Mutational analysis of a minibinder against an archaeal Roadblock/LAMTOR2 domain protein

The site on this archaeal Roadblock/LAMTOR2 domain-containing protein posed a mixed chemical problem. A binder had to supply backbone hydrogen bonds to exposed strands, cover a largely nonpolar helical face and accommodate the arginines around them. The structures were computer models, and the effects on binding were predicted from their interfaces rather than measured.

Target sequence: MLLRGRWRGAADAGATDGAPATDWMRASFFPADGFRWPMRQQVLEEFAAAEGVVWAGILSREGFIHEAAGADSSNLEGVGSLAPAMLDAADALSSASERGTTTRVTALGTAGTLVCERLAPDWHLLVRLEPGANLGLLRITLSGCCDRLRELL

Starting binder, 68 residues: MKKEFDVNEIELIFDSSGNNPEVRLIDEDGDVRTYTKELDEPVEFDSEEELVEAAILLKFDLADYLRQ

Modelled complex:
């Protein structure tokens, strides 16, 4: 696949989107003791049940799948093997433009949306969204999910 | 003087409206820089893996462009 063409563009300042997440959407009902791995699976399953989410998975730095939820995760392994390169390319781009460490990379296509978020240096969340998913609402829900998962690593 | 753009999020948009994929760099304050590549030919993907591969290539391509 070739992406021949020329770049054009300029930096655009300023857009703020997304309403703040509400605490009721993060309600926890849960556990009798401190089992982190069942709690992570529950957080993933709650997120994957949201409208517009196809699947979600927690992956190691190397791209190995450790936990997954969703209706059809058959292609998660193949896409997951590319996640490290996607994050490395993001870091290269951040470094070339200014500075910073990229936390979230989103690729939007007509067949759907993929989001890769760095939960920790060794852990990523990979998410597939349906075409036409409400990205504004889902960014808020996803951010809440990631915050909960970071507490459980 | 505030001029540092501390990239936090990156969005790559390959949509059906044209052959002009966009890369949006988003800093921690929510400020956005947008770059558009005008492709010579439209791109279509047969799989999610192809979308991700294209996203990887587009990020490196833009990084090279910005280093000029």
């Amino acid at each position: 696949m070739l992406l021949r063409g020329r770049w054009r563009g300029a930096a655009d300042a300023g857009a703020t989107d997304g309403a703040p997440a509400t605490d009721w959407m993060r309600a926890s009902f849960f556990p009798a003791d401190g089992f982190r791995w069942p709690m992570r699976q529950q957080v993933l399953e709650e997120f994957a049940a949201a409208e517009g989410v196809v699947w979600a998975g927690i992956l190691s730095r190397e791209g190995f799948i450790h936990e997954a939820a969703g209706a059809d995760s058959s292609n998660l392994e193949g896409v997951g093997s590319l996640a490290p390169a996607m994050l490395d390319a993001a870091d290269a781009l951040s470094s070339a433009s200014e500075r910073g460490t990229t936390t979230r990379v989103t690729a939007l296509g007509t067949a759907g949306t993929l989001v890769c978020e760095r939960l920790a240096p060794d852990w990523h969340l990979l998410v597939r969204l349906e075409p036409g998913a409400n990205l504004g609402l889902l960014r808020i829900t996803l951010s809440g999910c990631c915050d909960r998962l970071r507490e459980l690593l | 003087m505030k001029k540092e753009f501390d990239v936090n999020e990156i969005e790559l948009i390959f949509d059906s409206s044209g052959n002009n994929p966009e890369v949006r760099l988003i800093d921690e304050d929510g400020d956005v820089r947008t770059y558009t590549k005008e492709l010579d030919e439209p791109v279509e993907f047969d799989s999610e893996e192809e979308l991700v591969e294209a996203a990887i290539l587009l990020k490196f391509d833009l990084a090279d462009y910005l280093r000029q």

In the starting model, the binder's first strand paired with the target from Thr103 to Leu108, and its third strand ran along target Arg6 to Arg8. The binder's helix lay across the target's helical surface from Asn75 to Ser97. Each candidate was made from the running best, initially this design, and compared with it.

(1) The mutation I10V, in the binder's first strand, was computed to be unfavorable. Ile10 had rested against target Ala90, Leu93 and Thr102. Valine, one carbon smaller, kept the backbone hydrogen bonds to target Arg104 and Thr106 but packed only against Ala90. Poorer filling of this patch probably caused the penalty in this background, and the starting design remained the running best.

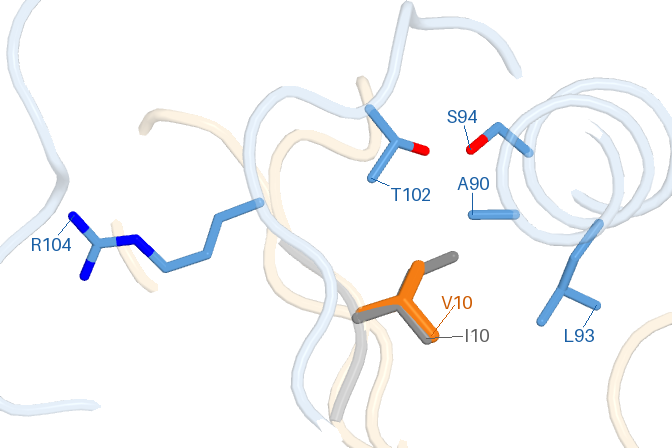
Close-up of I10V, with the old side chain in gray, the new one in orange, and target Ala90, Leu93, Ser94, Thr102 and Arg104 in blue. The close-ups each come from a single predicted structure, whose polar contacts are dashed; the text counts only contacts that most of the models share.

(2) Combining F45V in a loop with A63H in the helix gave an unfavorable computed result, and neither was kept. Ala63 had sat against target Leu93, whereas the larger, more polar histidine met Ala96. Phe45 had no stable partner, and Val45 only grazed target Gly109 and Thr110. The binder's N-terminal loop also lost contacts with target Ser94, Glu98 and Arg99. Histidine may have suited the nonpolar face poorly, but neither mutation was tested alone.

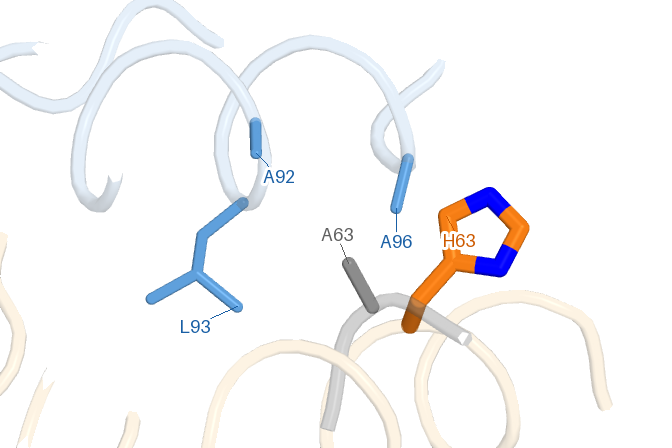
A63H beside target Ala92, Leu93 and Ala96.

(3) E48D, near the start of the helix, was computed to be favorable and entered the running best. Like glutamate, the shorter aspartate hydrogen-bonded to target Asn75, lay against Leu114 and formed a salt bridge with Arg128, so its own contacts did not explain the gain. Elsewhere, binder Thr34 gained a backbone hydrogen bond to target Ala10, while binder Leu51 and Val52 reached target Gly109 and Met86, respectively. The shorter acid may have let the binder settle more closely.

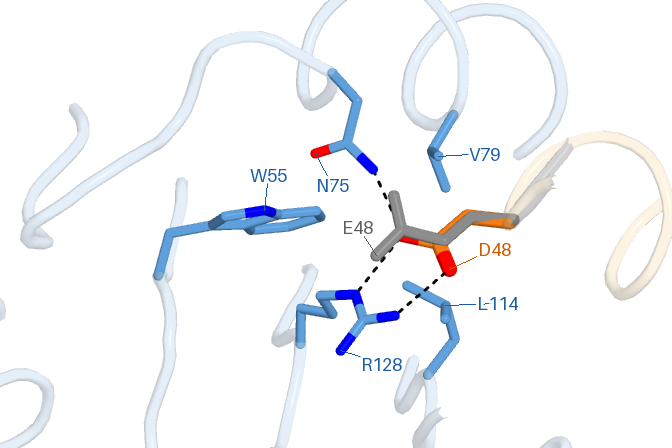
E48D among target Trp55, Asn75, Val79, Leu114 and Arg128.

(4) The candidate carrying E11P in the first strand and K59Y in the helix was computed to be strongly unfavorable and was discarded. Pro11 lost the glutamate's salt bridge to target Arg139. Tyr59 retained the lysine's packing against target Ala89, Ala90 and Leu93 and added Val105, while binder Val7 and Asn8 lost hydrogen bonds to target Arg99 and Thr103. Proline lacks an amide hydrogen and may have distorted the strand, or the tyrosine ring may have been too bulky. These effects could not be separated.

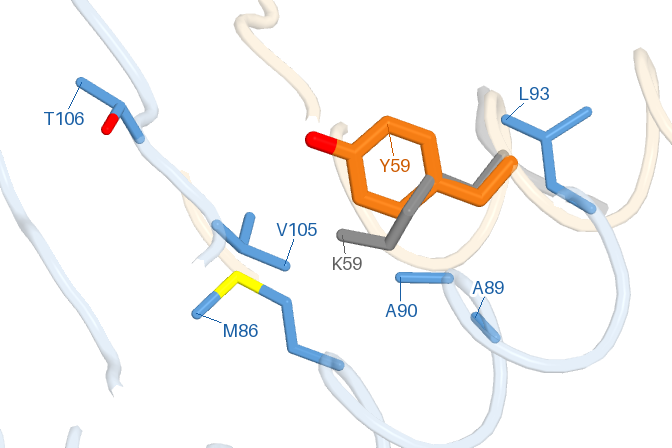
K59Y with target Met86, Ala89, Ala90, Leu93 and Val105.

(5) Together, E11Q in the first strand and T36Y in the third were computed to be favorable, and both were carried forward. Gln11 exchanged the salt bridge to target Arg139 for packing against Thr106. Tyr36 preserved the threonine's backbone hydrogen bond to target Arg8 and added packing against Arg8 and Ala10. An aromatic ring offers arginine a broad surface, which plausibly helped, although either mutation could have produced the gain.

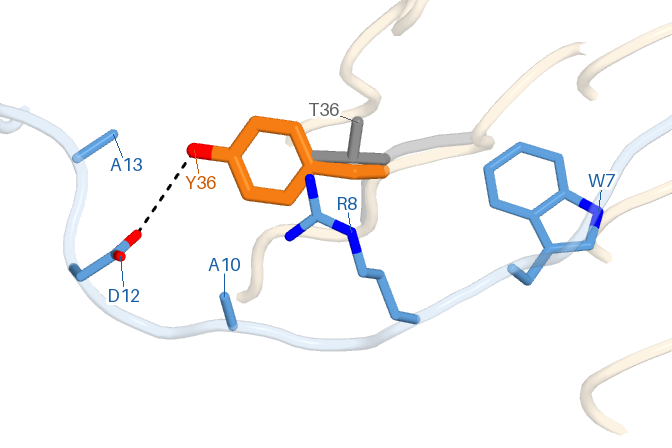
T36Y near target Trp7, Arg8, Ala10, Asp12 and Ala13.

(6) N8D, at the beginning of the first strand, was computed to be neutral, so Asn8 stayed. Both residues made backbone hydrogen bonds with target Thr103 and Arg104 and a further hydrogen bond to Thr103. The similarly shaped aspartate apparently did the same job, and its charge found no partner.

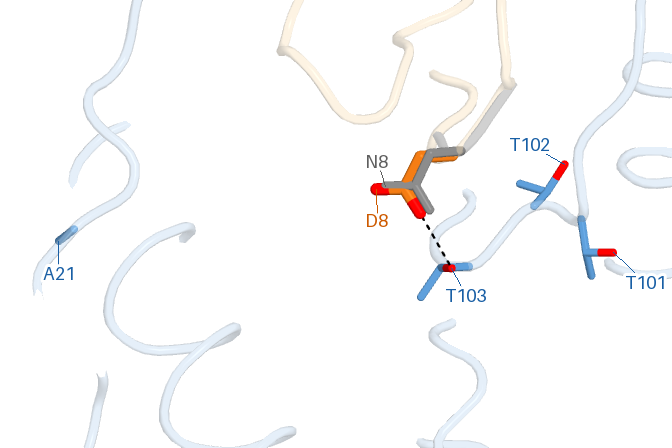
N8D alongside target Ala21, Thr101, Thr102 and Thr103.

(7) The computed effect of the loop mutation D6N was negligible, and it was not adopted. Aspartate and asparagine each made only glancing contact with target Arg99 and Gly100, which suggested that the negative charge contributed little.

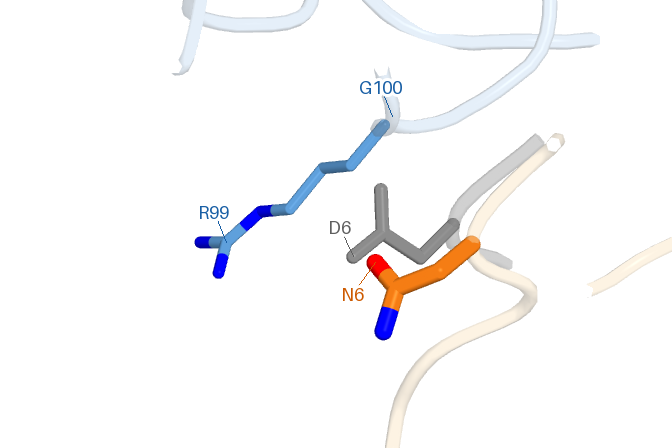
D6N next to target Arg99 and Gly100.

(8) At the end of the helix, R67K was computed to be neutral and left the running best unchanged. Both long, basic side chains leaned on target Ala96, a contact that apparently did not need arginine's guanidinium group. Added packing between binder Arg33 and target Glu98 brought no evident benefit.

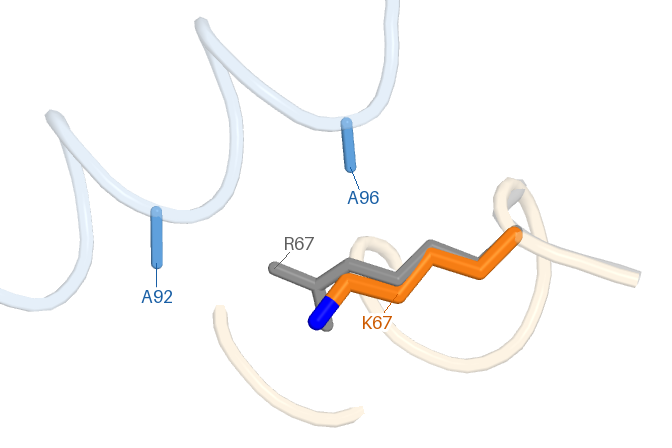
R67K with target Ala92 and Ala96.

(9) N20A, in the loop after the first strand, made no appreciable computed difference and was set aside. Asn20 had only brushed target Arg8, and alanine made no lasting contact, so there was probably little to lose. Binder Lys37 moved its hydrogen bond from the backbone of target Leu3 to that of Gly5.

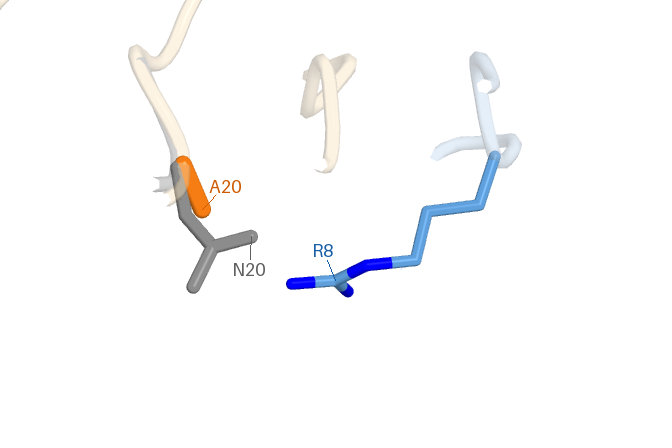
N20A near target Arg8.

(10) The adjacent helix mutations Y65F and L66V were computed to be strongly unfavorable, and the running best stood. Tyr65 had packed against target Trp7, and Leu66 against target Ala96 and Ser97. Neither replacement held a contact, and the binder shifted position. It gained packing at target Met86 and Leu93, but binder Val23 and Tyr35 lost target Trp7, and binder Thr34 lost its hydrogen bond to target Ala10. The tyrosine hydroxyl, the leucine's reach or both may have anchored this end of the interface.

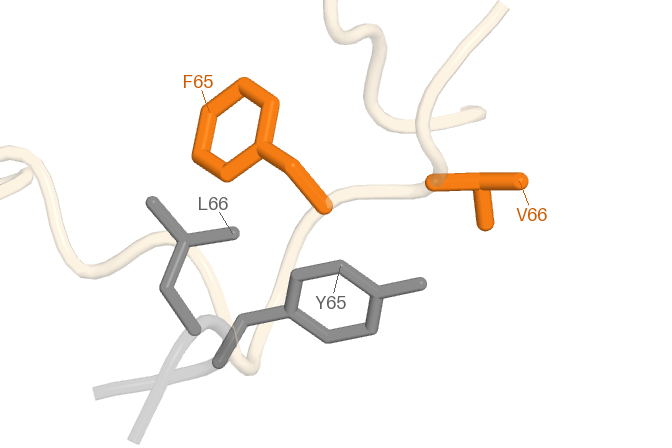
Y65F and L66V, with the old binder overlaid on the new pose and no target residue near enough to draw.

(11) Pairing V43A in a loop with L57I in the helix was computed to be neutral, and neither was retained. Binder position 43 skimmed target Leu3 as either valine or alanine, while Ile57 met Leu3 more fully than leucine had. This nonpolar edge seemed tolerant of modest changes in shape.

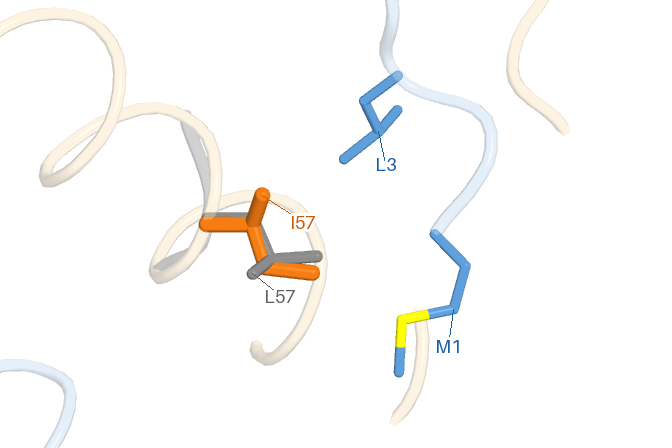
L57I beside target Met1 and Leu3.

(12) K59M, in the middle of the helix, was computed to be favorable and joined the running best. Lysine had lain against target Ala89, Ala90 and Leu93. Methionine kept those contacts and extended to Met86 and Val105. A flexible, uncharged chain probably suited this hydrophobic pocket by filling it without burying a charge. The gain came despite lost contacts between binder Gln11, Tyr35 and Asp61 and target Thr106, Gly9 and Trp7, respectively.

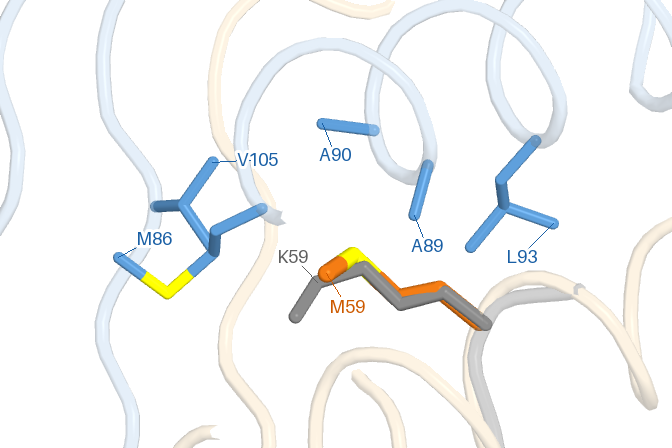
K59M among target Met86, Ala89, Ala90, Leu93 and Val105.

(13) I10V, repeated in the updated background, was computed to be neutral, and Ile10 stayed. Valine preserved the strand pairing and this time held target Leu93 while losing Ala90 and Thr102. Binder Phe5 and Arg33 gained packing against target Glu98. Binder Met59, which touched the same patch, may have cushioned the loss, although the background had also changed elsewhere since the first candidate.

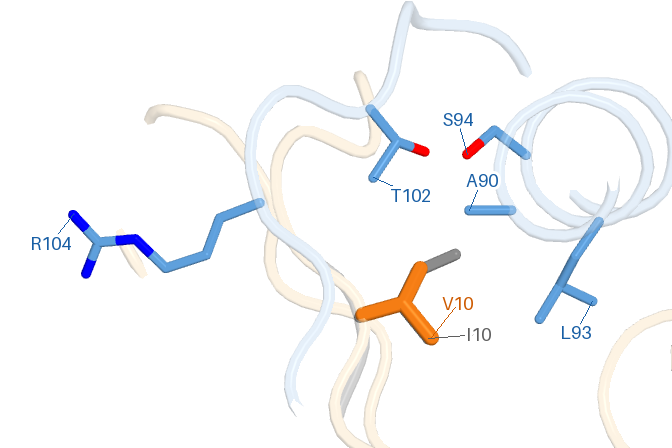
I10V with target Ala90, Leu93, Ser94, Thr102 and Arg104.

(14) For L12V in the first strand with F60Y in the helix, the computed outcome was neutral, and the pair was dropped. Val12 maintained the backbone hydrogen bonds to target Thr106 and Leu108. Tyr60 covered target Ala89 and Ala92 as phenylalanine had. Both interactions presumably relied on features the mutations preserved, namely the backbone and the aromatic ring.

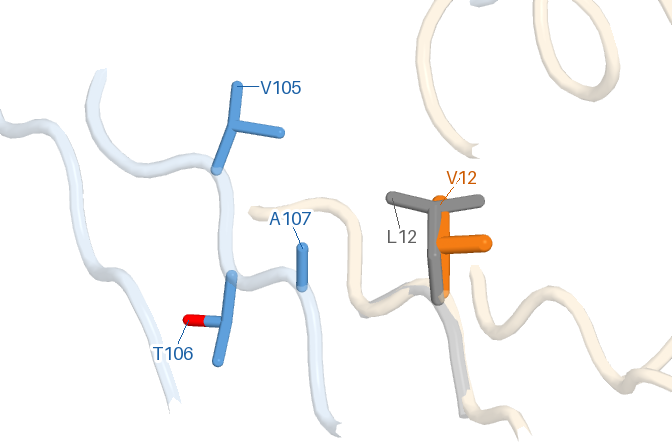
L12V alongside target Val105, Thr106 and Ala107.

(15) T34L, in the third strand, was computed to be neutral and was not kept. Its backbone hydrogen bond moved from target Ala10 to Ala11, and the leucine side chain reached Ala13. The binder's N-terminal segment also rearranged, trading backbone hydrogen bonds with target Arg99 and Thr103 for bonds to Gly100 and Thr101. The gains and losses may have cancelled.

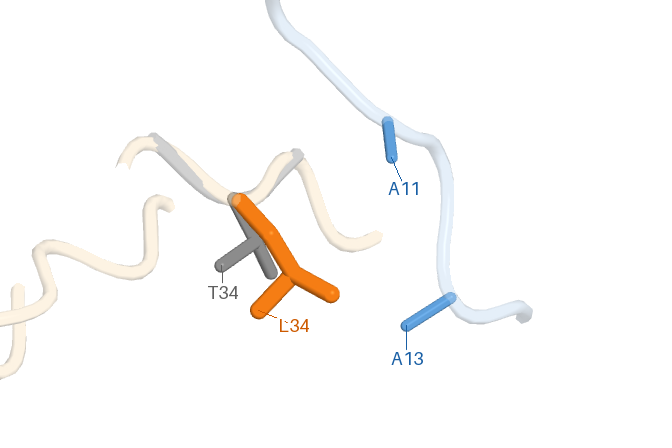
T34L near target Ala11 and Ala13.

(16) The N-terminal loop mutation E4G had essentially no computed effect, and Glu4 remained. Glycine gave up the salt bridge to target Arg99, leaving only marginal contact with Glu98 and Arg99. Binder Glu38 also lost its salt bridge to target Arg8. These ion pairs may have added little because water competes for exposed charges.

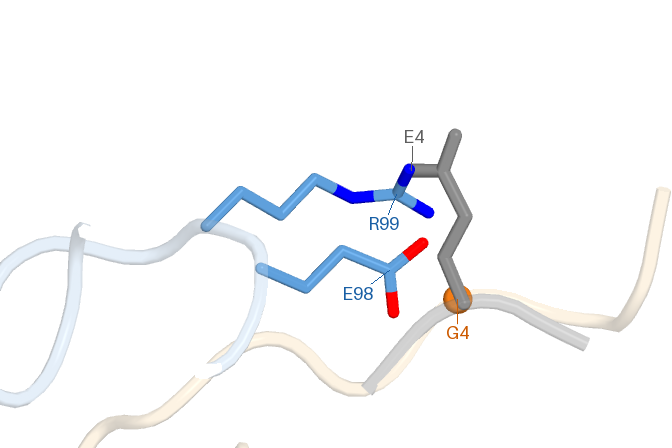
E4G beside target Glu98 and Arg99.

(17) In the first strand, L12S was computed to be neutral, leaving the running best as it was. Serine retained the backbone hydrogen bonds to target Thr106 and Leu108. Binder Gln11 regained target Thr106, while binder Met59 lost target Met86. As with valine, the result suggested that position 12 acted mainly through its backbone.

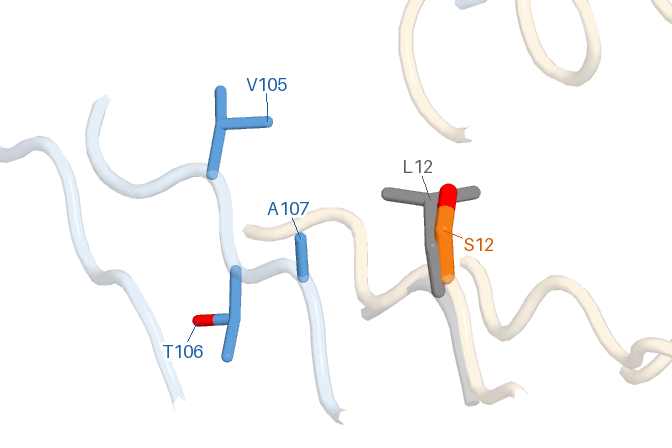
L12S with target Val105, Thr106 and Ala107.

(18) K2L, near the binder's N-terminus, was computed to be neutral and was not adopted. Neither residue engaged the target persistently, which probably explained the tolerance. Elsewhere, binder Tyr35 gained contact with target Ala10, and binder Phe45 lost contact with target Met1.

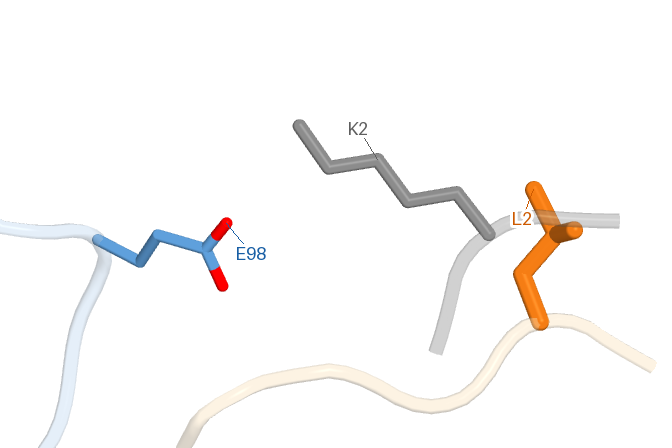
K2L shown with target Glu98.

The best design overall was candidate 12, which carried E11Q, T36Y, E48D and K59M. It was computed to be far more favorable than the starting design, and its interface was predicted with confidence.

Final binder: MKKEFDVNEIQLIFDSSGNNPEVRLIDEDGDVRTYYKELDEPVEFDSDEELVEAAILLMFDLADYLRQ

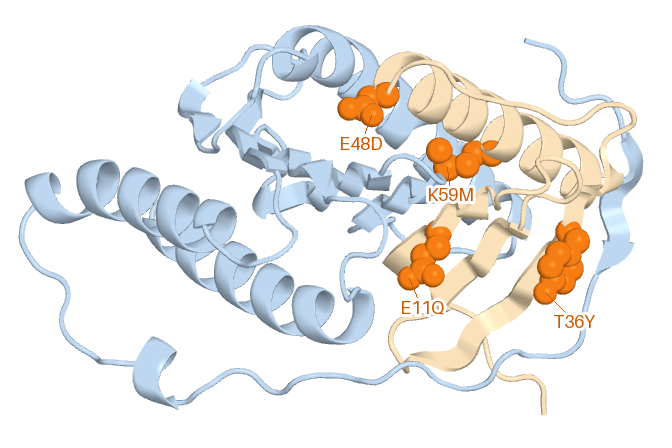
The whole final complex, with the target in pale blue, the binder in pale orange and the side chains that differ from the start as orange spheres.

For this target, the predictions favored a binder that combined strand pairing with nonpolar packing. Binder positions 8, 10, 12 and 14 bonded through their backbones to the target from Thr103 to Leu108, and positions 34, 36, 38 and 40 to the target from Arg4 to Ala10. Positions 8 and 12 tolerated the side chains tried, whereas isoleucine was the safer choice at 10. Glutamine at 11 and tyrosine at 36 were favored as a pair.

Along the binder's helix, the clearest predicted preferences were a short acid at 48, facing target Asn75 and Arg128, and a flexible hydrophobic side chain at 59, in the pocket lined by target Met86, Leu93 and Val105. The favored design also kept a small alanine at 63, tyrosine at 65 against target Trp7, and leucine at 66 against target Ala96 and Ser97. The changes to avoid, each tested only as a pair, were Pro11 with Tyr59, Phe65 with Val66 and, less severely, Val45 with His63. Altering peripheral charges offered no clear predicted benefit.